# Reading a minibinder's interface with ureidoglycolate hydrolase

The surface this binder covers combines an exposed strand edge, a patch of mostly nonpolar side chains and the loops around them. It belongs to ureidoglycolate hydrolase from Hyphomicrobiales, and the sequence may represent just one domain.

Target: MSLPPLASAALAPFATLVRAEGGKFTTIPAVLEPGDVPGQHAFAVLCPQPVDPQAISIGFLERHPHSTQTFVPLKVGRWLVLLAPTLADGAPDLANIRAFLAGPEDAVCIHRNVWHAGLTVLDRPAEVGMMMWRSAAGPAADGIVFELKTPIVLSV

Starting minibinder, 63 residues: MNLRIEVEKVSENKFDVYIVVERLKLLFEFSSFKSLEEVEEFVKQFPGYTREDLGDGKWLYSN

This is the structural model for those sequences.
Amino acid sequence: MSLPPLASAALAPFATLVRAEGGKFTTIPAVLEPGDVPGQHAFAVLCPQPVDPQAISIGFLERHPHSTQTFVPLKVGRWLVLLAPTLADGAPDLANIRAFLAGPEDAVCIHRNVWHAGLTVLDRPAEVGMMMWRSAAGPAADGIVFELKTPIVLSV
Amino acid sequence: MNLRIEVEKVSENKFDVYIVVERLKLLFEFSSFKSLEEVEEFVKQFPGYTREDLGDGKWLYSN
Repeated sequence: MSLPPLASAALAPFATLVRAEGGKFTTIPAVLEPGDVPGQHAFAVLCPQPVDPQAISIGFLERHPHSTQTFVPLKVGRWLVLLAPTLADGAPDLANIRAFLAGPEDAVCIHRNVWHAGLTVLDRPAEVGMMMWRSAAGPAADGIVFELKTPIVLSV
Repeated sequence: MNLRIEVEKVSENKFDVYIVVERLKLLFEFSSFKSLEEVEEFVKQFPGYTREDLGDGKWLYSN
């Protein structure tokens, strides 16, 4: 399956492409709605190993009811943004998966409570900044996982 | 280095923290810090970062 490049209109309403405006330093809120639940700001540098771009396999999706999740490419080649709408019963709408190929200039804010794949990088070992609101009740209180019976398989 | 932390005291109990990604020209704003002590606790997530006092209620953390 060929993946389209990221475009702001194609990500809406599930995520926001974050880019500097007019080549100038641009201020972006790190977390859209902090304070929705007790917690604190969190930042991490994630260092994932790349997966085979010819055999991408996604075994679960996740969502964070109380936080946006922003990924910032610090040292990364291509990486996957995979999103799903939510059905009325709360499950991900697997018939309407949206998958995009992101690059080294693309910071992406996944909106609160949106089903998405975990961070998946392709070309090389990466360093990706991650920003979110960390609930005081612990990560299980803001991490909802859907295990896929059949993995989502992609190739780029 | 393409990642630094800029801190600004906005009022007596309000400190704004920016994670600055130079290559992307982005400042990610974290608000709701009430003291420099809370900011220091947040910065502990960044190993080896040290503080420079810039004066006028501003600080820079870098590695």

All structures and binding outcomes here are computer predictions, not measurements.

At the start, the binder's third strand pairs with the backbone of target Thr26, Ile28 and Ala30, while its helix lies against target His41, Ala42 and Phe43. In each round, a script makes replacements in the running best, initially this starting binder.

## Round 1: L27R

Q: Binder Leu27, in the third strand, rests against target Phe25. Is the L27R variant a stronger binder?

A: Yes, it is predicted to be stronger and becomes the running best. Arginine keeps the backbone pairing and adds a hydrogen bond to target Thr27. Its long, polar side chain may suit this strand edge.

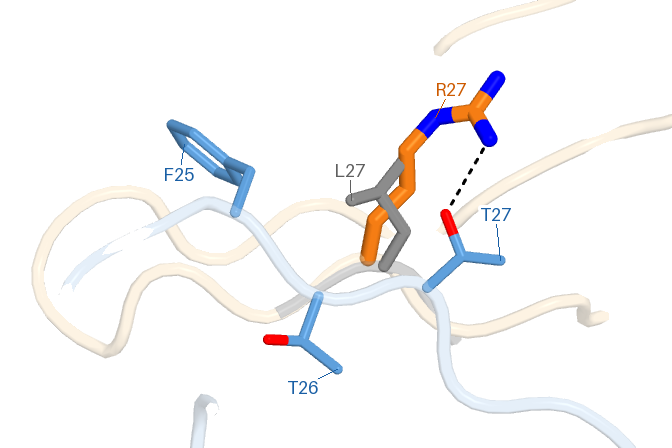
L27R beside target Phe25, Thr26 and Thr27, with the old side chain gray, the new one orange and target residues blue. Here and below, any dashes link polar atoms that lie close in one sampled model; only those that persist from model to model count as bonds in the text.

## Round 2: I5V/F30L/S31T

Q: Binder Ile5 has no lasting target contact, Phe30 touches target Leu32 and His41 through Phe43, and binder Ser31 meets target His41. What happens to binding with I5V/F30L/S31T?

A: Predicted binding increases, and all three replacements carry forward. Binder Leu30 trades target Leu32 for Met131. Binder Thr31 grazes target Gln40 and His41, while binder Val5 stays clear. Leucine may fit the patch better, but its contribution is not isolated.

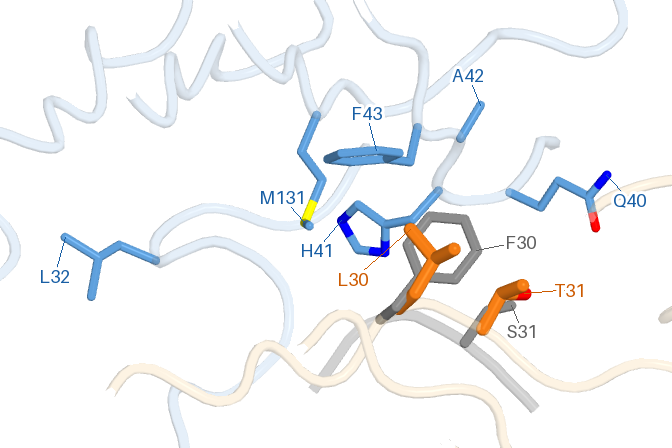
F30L/S31T near target Leu32, His41, Phe43 and Met131.

## Round 3: R27E

Q: Binder Arg27 hydrogen-bonds to target Thr27 and pairs with the neighboring backbone. Is R27E an upgrade?

A: No, a predicted downgrade. Glutamate keeps those bonds, so they alone cannot explain arginine's advantage. Binder Leu30 loses target Ala42 and Phe43, and the charge reversal may also matter.

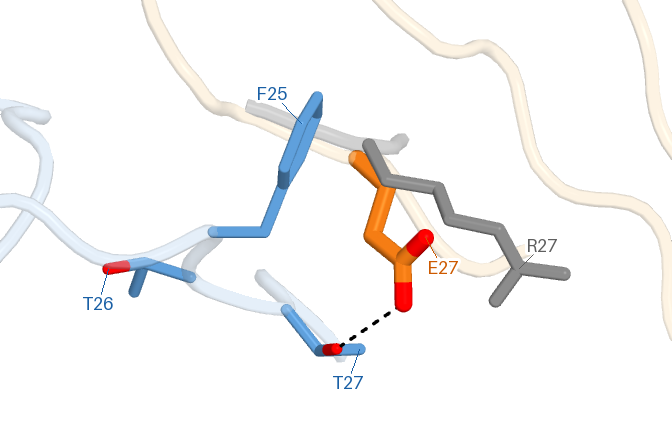
R27E beside target Phe25, Thr26 and Thr27.

## Round 4: L26F/E29I

Q: In the third strand, binder Leu26 nestles among target Val18, Arg19, Ala20 and Ile28. Binder Glu29 touches target Thr27 and Pro29 and pairs with Ile28. Is binding lost with L26F/E29I?

A: Yes, predicted binding declines sharply. The phenylalanine meets target Ile28, Val72 and Ala107, while the isoleucine meets target Leu32 and loses its backbone bond. Together they may push the strand out of alignment.

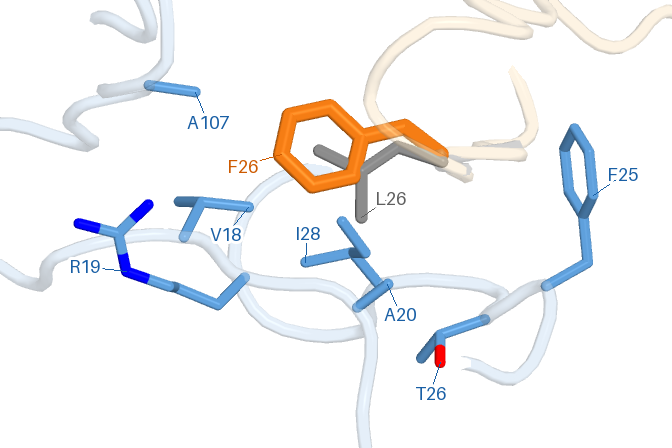
L26F among target Val18, Ala20, Ile28 and Ala107.

## Round 5: V21R/R23K/F28W

Q: Binder Val21 touches target Leu74, and binder Phe28 lies against target Val18, Ile28, Val72 and Met131. From a loop, binder Arg23 forms a salt bridge with target Glu105 and bonds to the backbone of target Pro73, Leu74 and Pro104. What would you expect V21R/R23K/F28W to do to binding?

A: Probably weaken it greatly, as the prediction finds no reliable placement for the binder. Charge beside a nonpolar patch, lysine's fewer hydrogen-bond donors and an oversized ring are all possible causes.

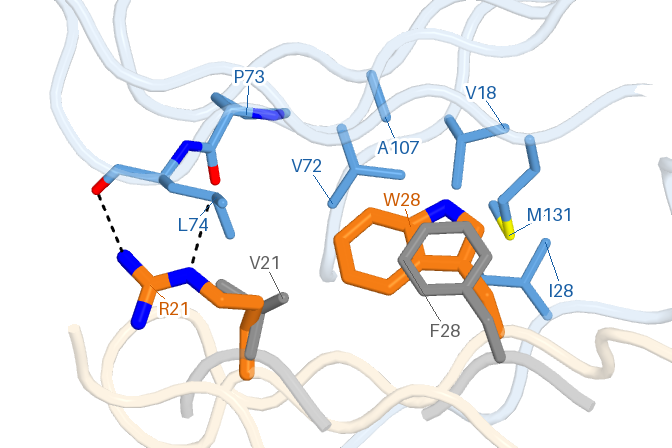
V21R/F28W near target Val18, Val72, Leu74 and Met131.

## Round 6: K25D/L26F

Q: Binder Lys25 bonds to the backbone of target Gly23 and Thr26 and leans on Lys24 and Phe25 between them. Binder Leu26 sits by target Val18. Is the K25D/L26F variant a stronger binder?

A: No, it is predicted to be far weaker. The aspartate touches only target Gly23, and the phenylalanine trades target Ile28 for Val72 and Ala107. Pairing with target Thr26 and the salt bridge to Glu105 disappear, suggesting that this end of the strand is dislodged.

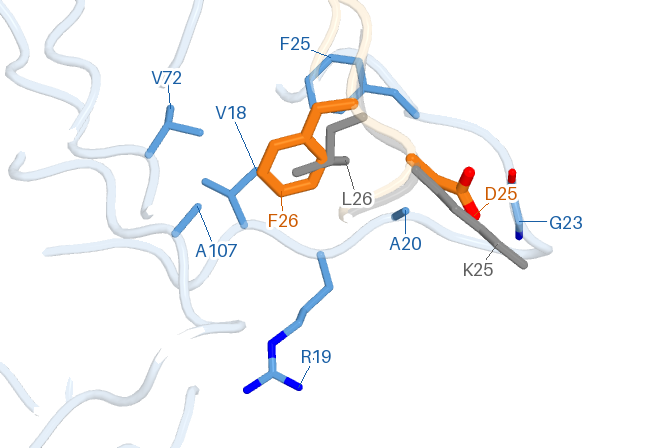
K25D/L26F near target Val18, Gly23, Val72 and Ala107.

## Round 7: L24Y/R27F/F42W

Q: Binder Leu24, in a loop, touches target Pro73 and Glu105. Binder Arg27 bonds to target Thr27, and binder Phe42, in the helix, meets target Phe43. Suppose L24Y/R27F/F42W goes in: what happens to binding?

A: Predicted binding decreases steeply, and no dependable bound arrangement emerges. The added aromatic bulk may crowd the interface, though no single replacement can be blamed.

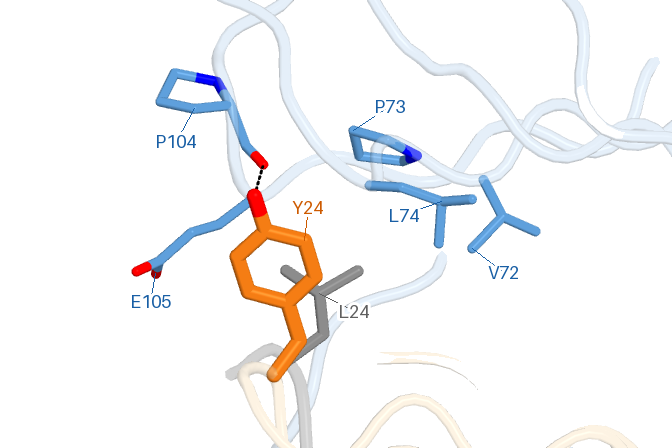
L24Y beside target Pro73, Pro104 and Glu105.

## Round 8: L3Y/R23E/E29D

Q: Binder Leu3 touches target Phe43 and Leu74, binder Arg23 bridges to target Glu105, and binder Glu29 lies along target Thr27 and Pro29. Is L3Y/R23E/E29D an upgrade?

A: No, a computed downgrade. The tyrosine adds target Val45, and the aspartate exchanges packing for a backbone bond to target Ala30. Binder Glu23 holds no lasting contact, plausibly because target Glu105 repels it.

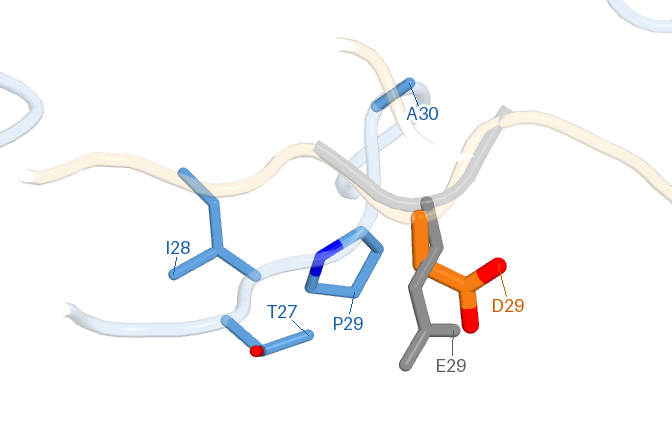
E29D beside target Thr27, Ile28, Pro29 and Ala30.

## Round 9: E29G

Q: Binder Glu29 pairs with target Ile28 while touching Thr27 and Pro29 on either side. Is binding lost with E29G?

A: Yes, modelled binding declines. Glycine keeps the backbone bond but loses the packing, and its flexibility may also loosen the strand.

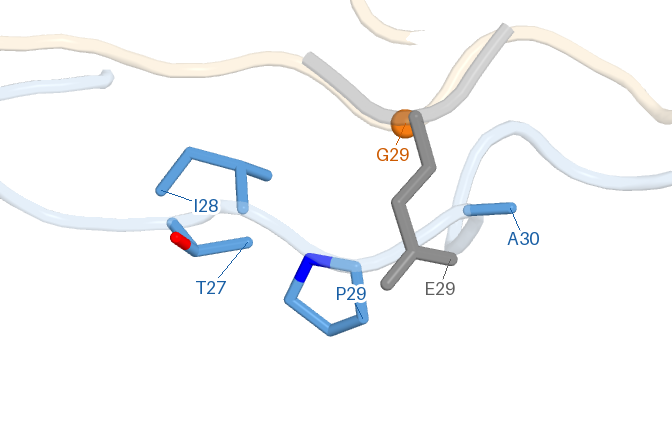
E29G beside target Thr27, Ile28 and Pro29.

## Round 10: F46Y

Q: Binder Phe46, in the loop after the helix, rests on target Phe43 and Val45. What, if anything, should F46Y do to binding?

A: Weaken it, according to the prediction. Tyrosine keeps target Val45 and hydrogen-bonds to the backbone of target Phe43, but binder Phe42 and Gln45 both lose that residue. The hydroxyl may displace existing interactions.

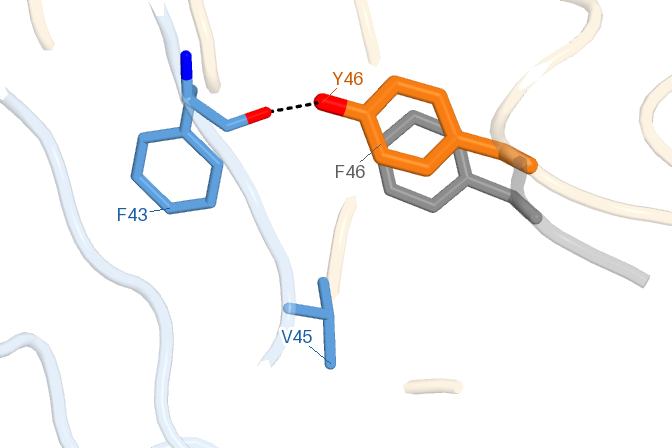
F46Y against target Phe43 and Val45.

## Round 11: I19M/L26A

Q: Binder Ile19, in the second strand, touches target Phe43, and binder Leu26 fills the space by target Val18 and Ala20. Does I19M/L26A make a stronger binder?

A: No, a much weaker one is predicted. Methionine adds target Val72 and Leu74, but alanine only brushes target Phe25, Thr26 and Ile28. The space leucine vacates probably outweighs the added contacts.

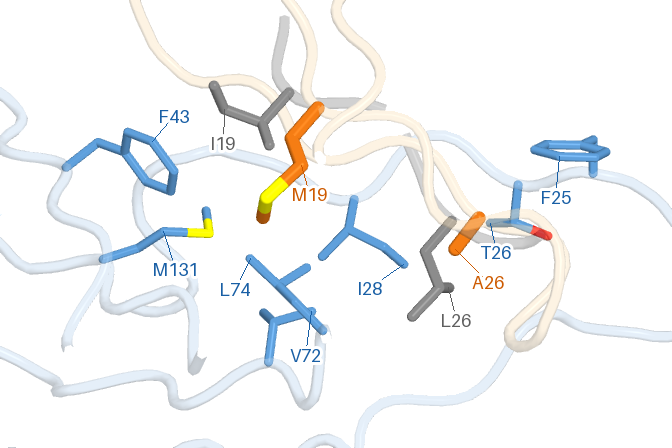
I19M/L26A near target Ile28, Phe43, Val72 and Leu74.

## Round 12: L3M/L26P

Q: Binder Leu3 meets target Phe43 and Leu74, while binder Leu26 reaches from the paired strand to target Val18. What happens to binding with L3M/L26P?

A: Predicted binding falls a long way, leaving the binder's position uncertain. Proline is the likelier cause, since its ring restricts the backbone and removes a hydrogen-bond donor.

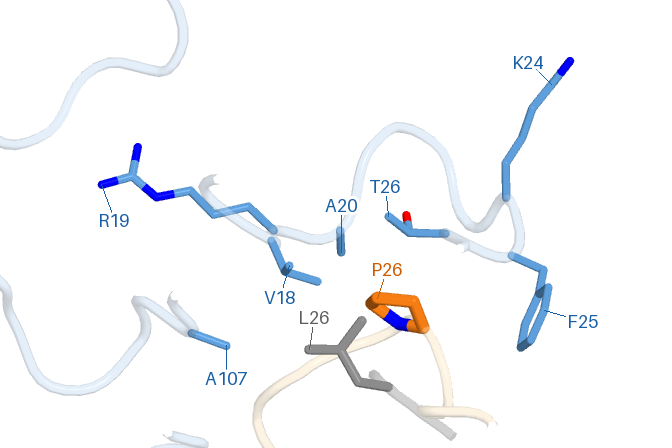
L26P near target Val18, Arg19, Ala20 and Thr26.

## Round 13: I19F/F42Y

Q: Binder Ile19 and Phe42 both press against target Phe43. Is I19F/F42Y an upgrade?

A: No, a large predicted downgrade. Binder Phe19 still meets target Phe43, but the tyrosine hardly reaches it, and binder Gln45 loses its bond there. The larger side chains may nudge the helix away.

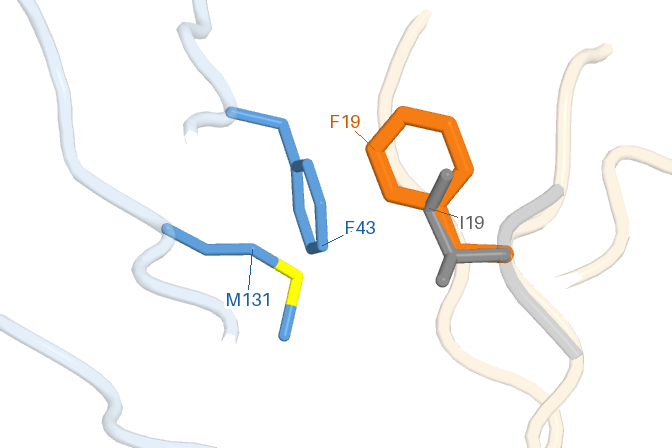
I19F beside target Phe43 and Met131.

## Round 14: L3P

Q: Binder Leu3, in the first strand, contacts target Phe43 and Leu74. Is binding lost with L3P?

A: Yes, computed binding declines. Proline touches the same residues, so the contacts do not explain the result. Strain in the binder's own strand is one possibility.

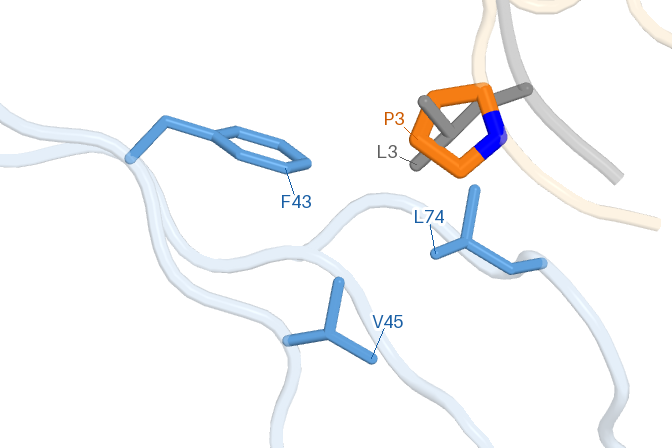
L3P near target Phe43, Val45 and Leu74.

## Round 15: R27L/L30F/T31S

Q: Binder Arg27 bonds to target Thr27, binder Leu30 touches target His41 through Phe43 and Met131, and binder Thr31 skims target Gln40 and His41. What would you expect from R27L/L30F/T31S?

A: Probably weaker binding, the prediction says. With these starting residues restored, leucine regains target Phe25 but lacks the bond to Thr27, and phenylalanine misses target Ala42 and Phe43. Either loss may contribute.

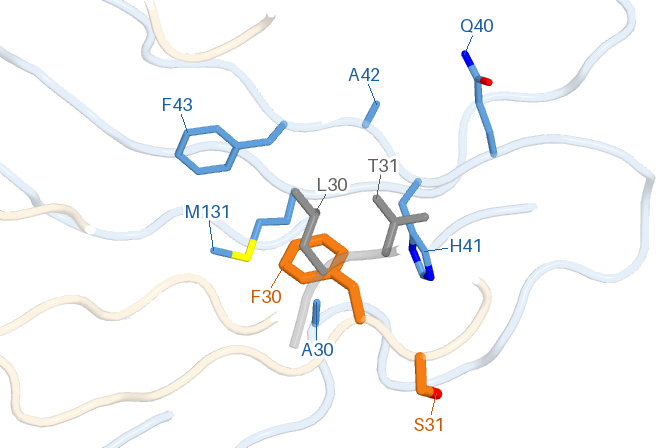
L30F/T31S near target Ala30, His41, Phe43 and Met131.

## Round 16: S32G/L60R

Q: Neither binder Ser32, in a loop, nor binder Leu60, in the fifth strand, contacts the target consistently. Is the S32G/L60R variant a stronger binder?

A: Yes, it is predicted to be stronger and becomes the running best. Glycine brushes target Pro34 and His41, while the arginine stays clear. Elsewhere, contacts form with target Thr27 and Val31, and some with target Ala42, Phe43 and Leu74 lapse. A more flexible loop may let the third strand resettle, but neither replacement is tested alone.

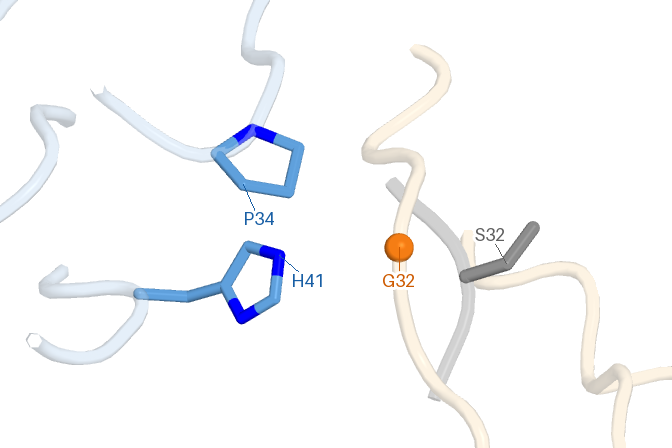
S32G near target Pro34 and His41, with the old binder overlaid on the new pose.

## Round 17: K25G/F28L/E29P

Q: Binder Lys25 pairs with target Thr26, and binder Phe28 now touches target Val31, Val72, Ala107 and Met131. Binder Glu29 pairs with target Ile28, Val31 and Leu32. What happens to binding with K25G/F28L/E29P?

A: Predicted binding decreases greatly. Glycine makes only glancing contacts, leucine keeps just target Met131, and proline touches target Thr27 without pairing. The strand probably suffers from losing backbone bonds and nonpolar packing together.

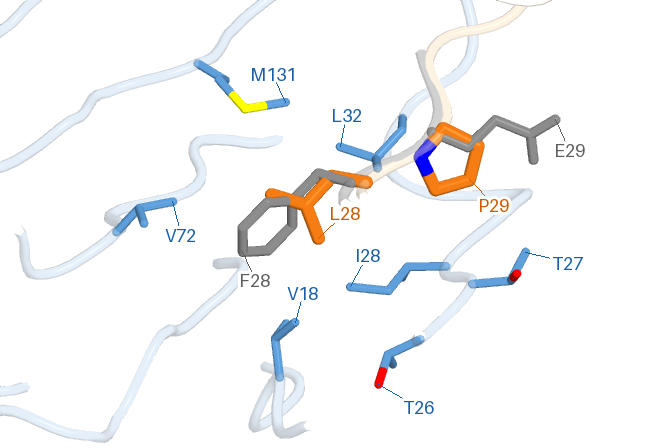
F28L/E29P near target Thr27, Ile28, Val72 and Met131.

## What this target wants from a binder

The overall best is the round 16 design, carrying I5V/L27R/F30L/S31T/S32G/L60R. It is predicted to bind far better than the start, and its interface is modelled with confidence.

Final design: MNLRVEVEKVSENKFDVYIVVERLKLRFELTGFKSLEEVEEFVKQFPGYTREDLGDGKWRYSN

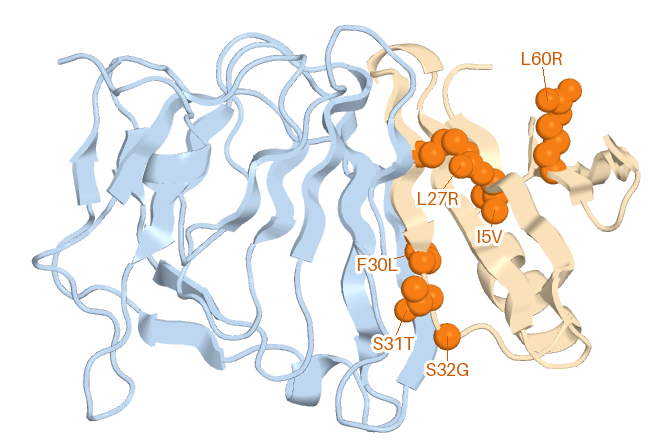
The whole final complex, with the target pale blue, the binder pale orange and side chains that differ from the start as orange spheres.

The predictions favor an intact binder strand, with positions 25 to 31 pairing along the target's backbone from Thr26 to Leu32. On one face, binder Leu26, Phe28 and Leu30 supply nonpolar packing around target Val18, Val72 and Met131. Every replacement of binder Leu26 fares far worse, although each comes with another change. On the other face, single replacements support arginine over leucine or glutamate at binder position 27, and glutamate over glycine at 29.

Beside the strand, the predictions favor binder Arg23 facing target Glu105 and the nearby backbone. They also favor nonpolar binder Leu3, Ile19, Phe42 and Phe46 around target Phe43, whose backbone bonds to binder Gln45. Binder Leu30, Thr31 and Gly32 have support only as parts of combined changes.

The predictions disfavor proline or glycine in the contacting strands, acidic residues at binder positions 23, 25 and 27, a change of size at 26 or 28, and extra bulk or hydroxyl groups around target Phe43. Many of these cautions rest on grouped replacements, so they remain inferences.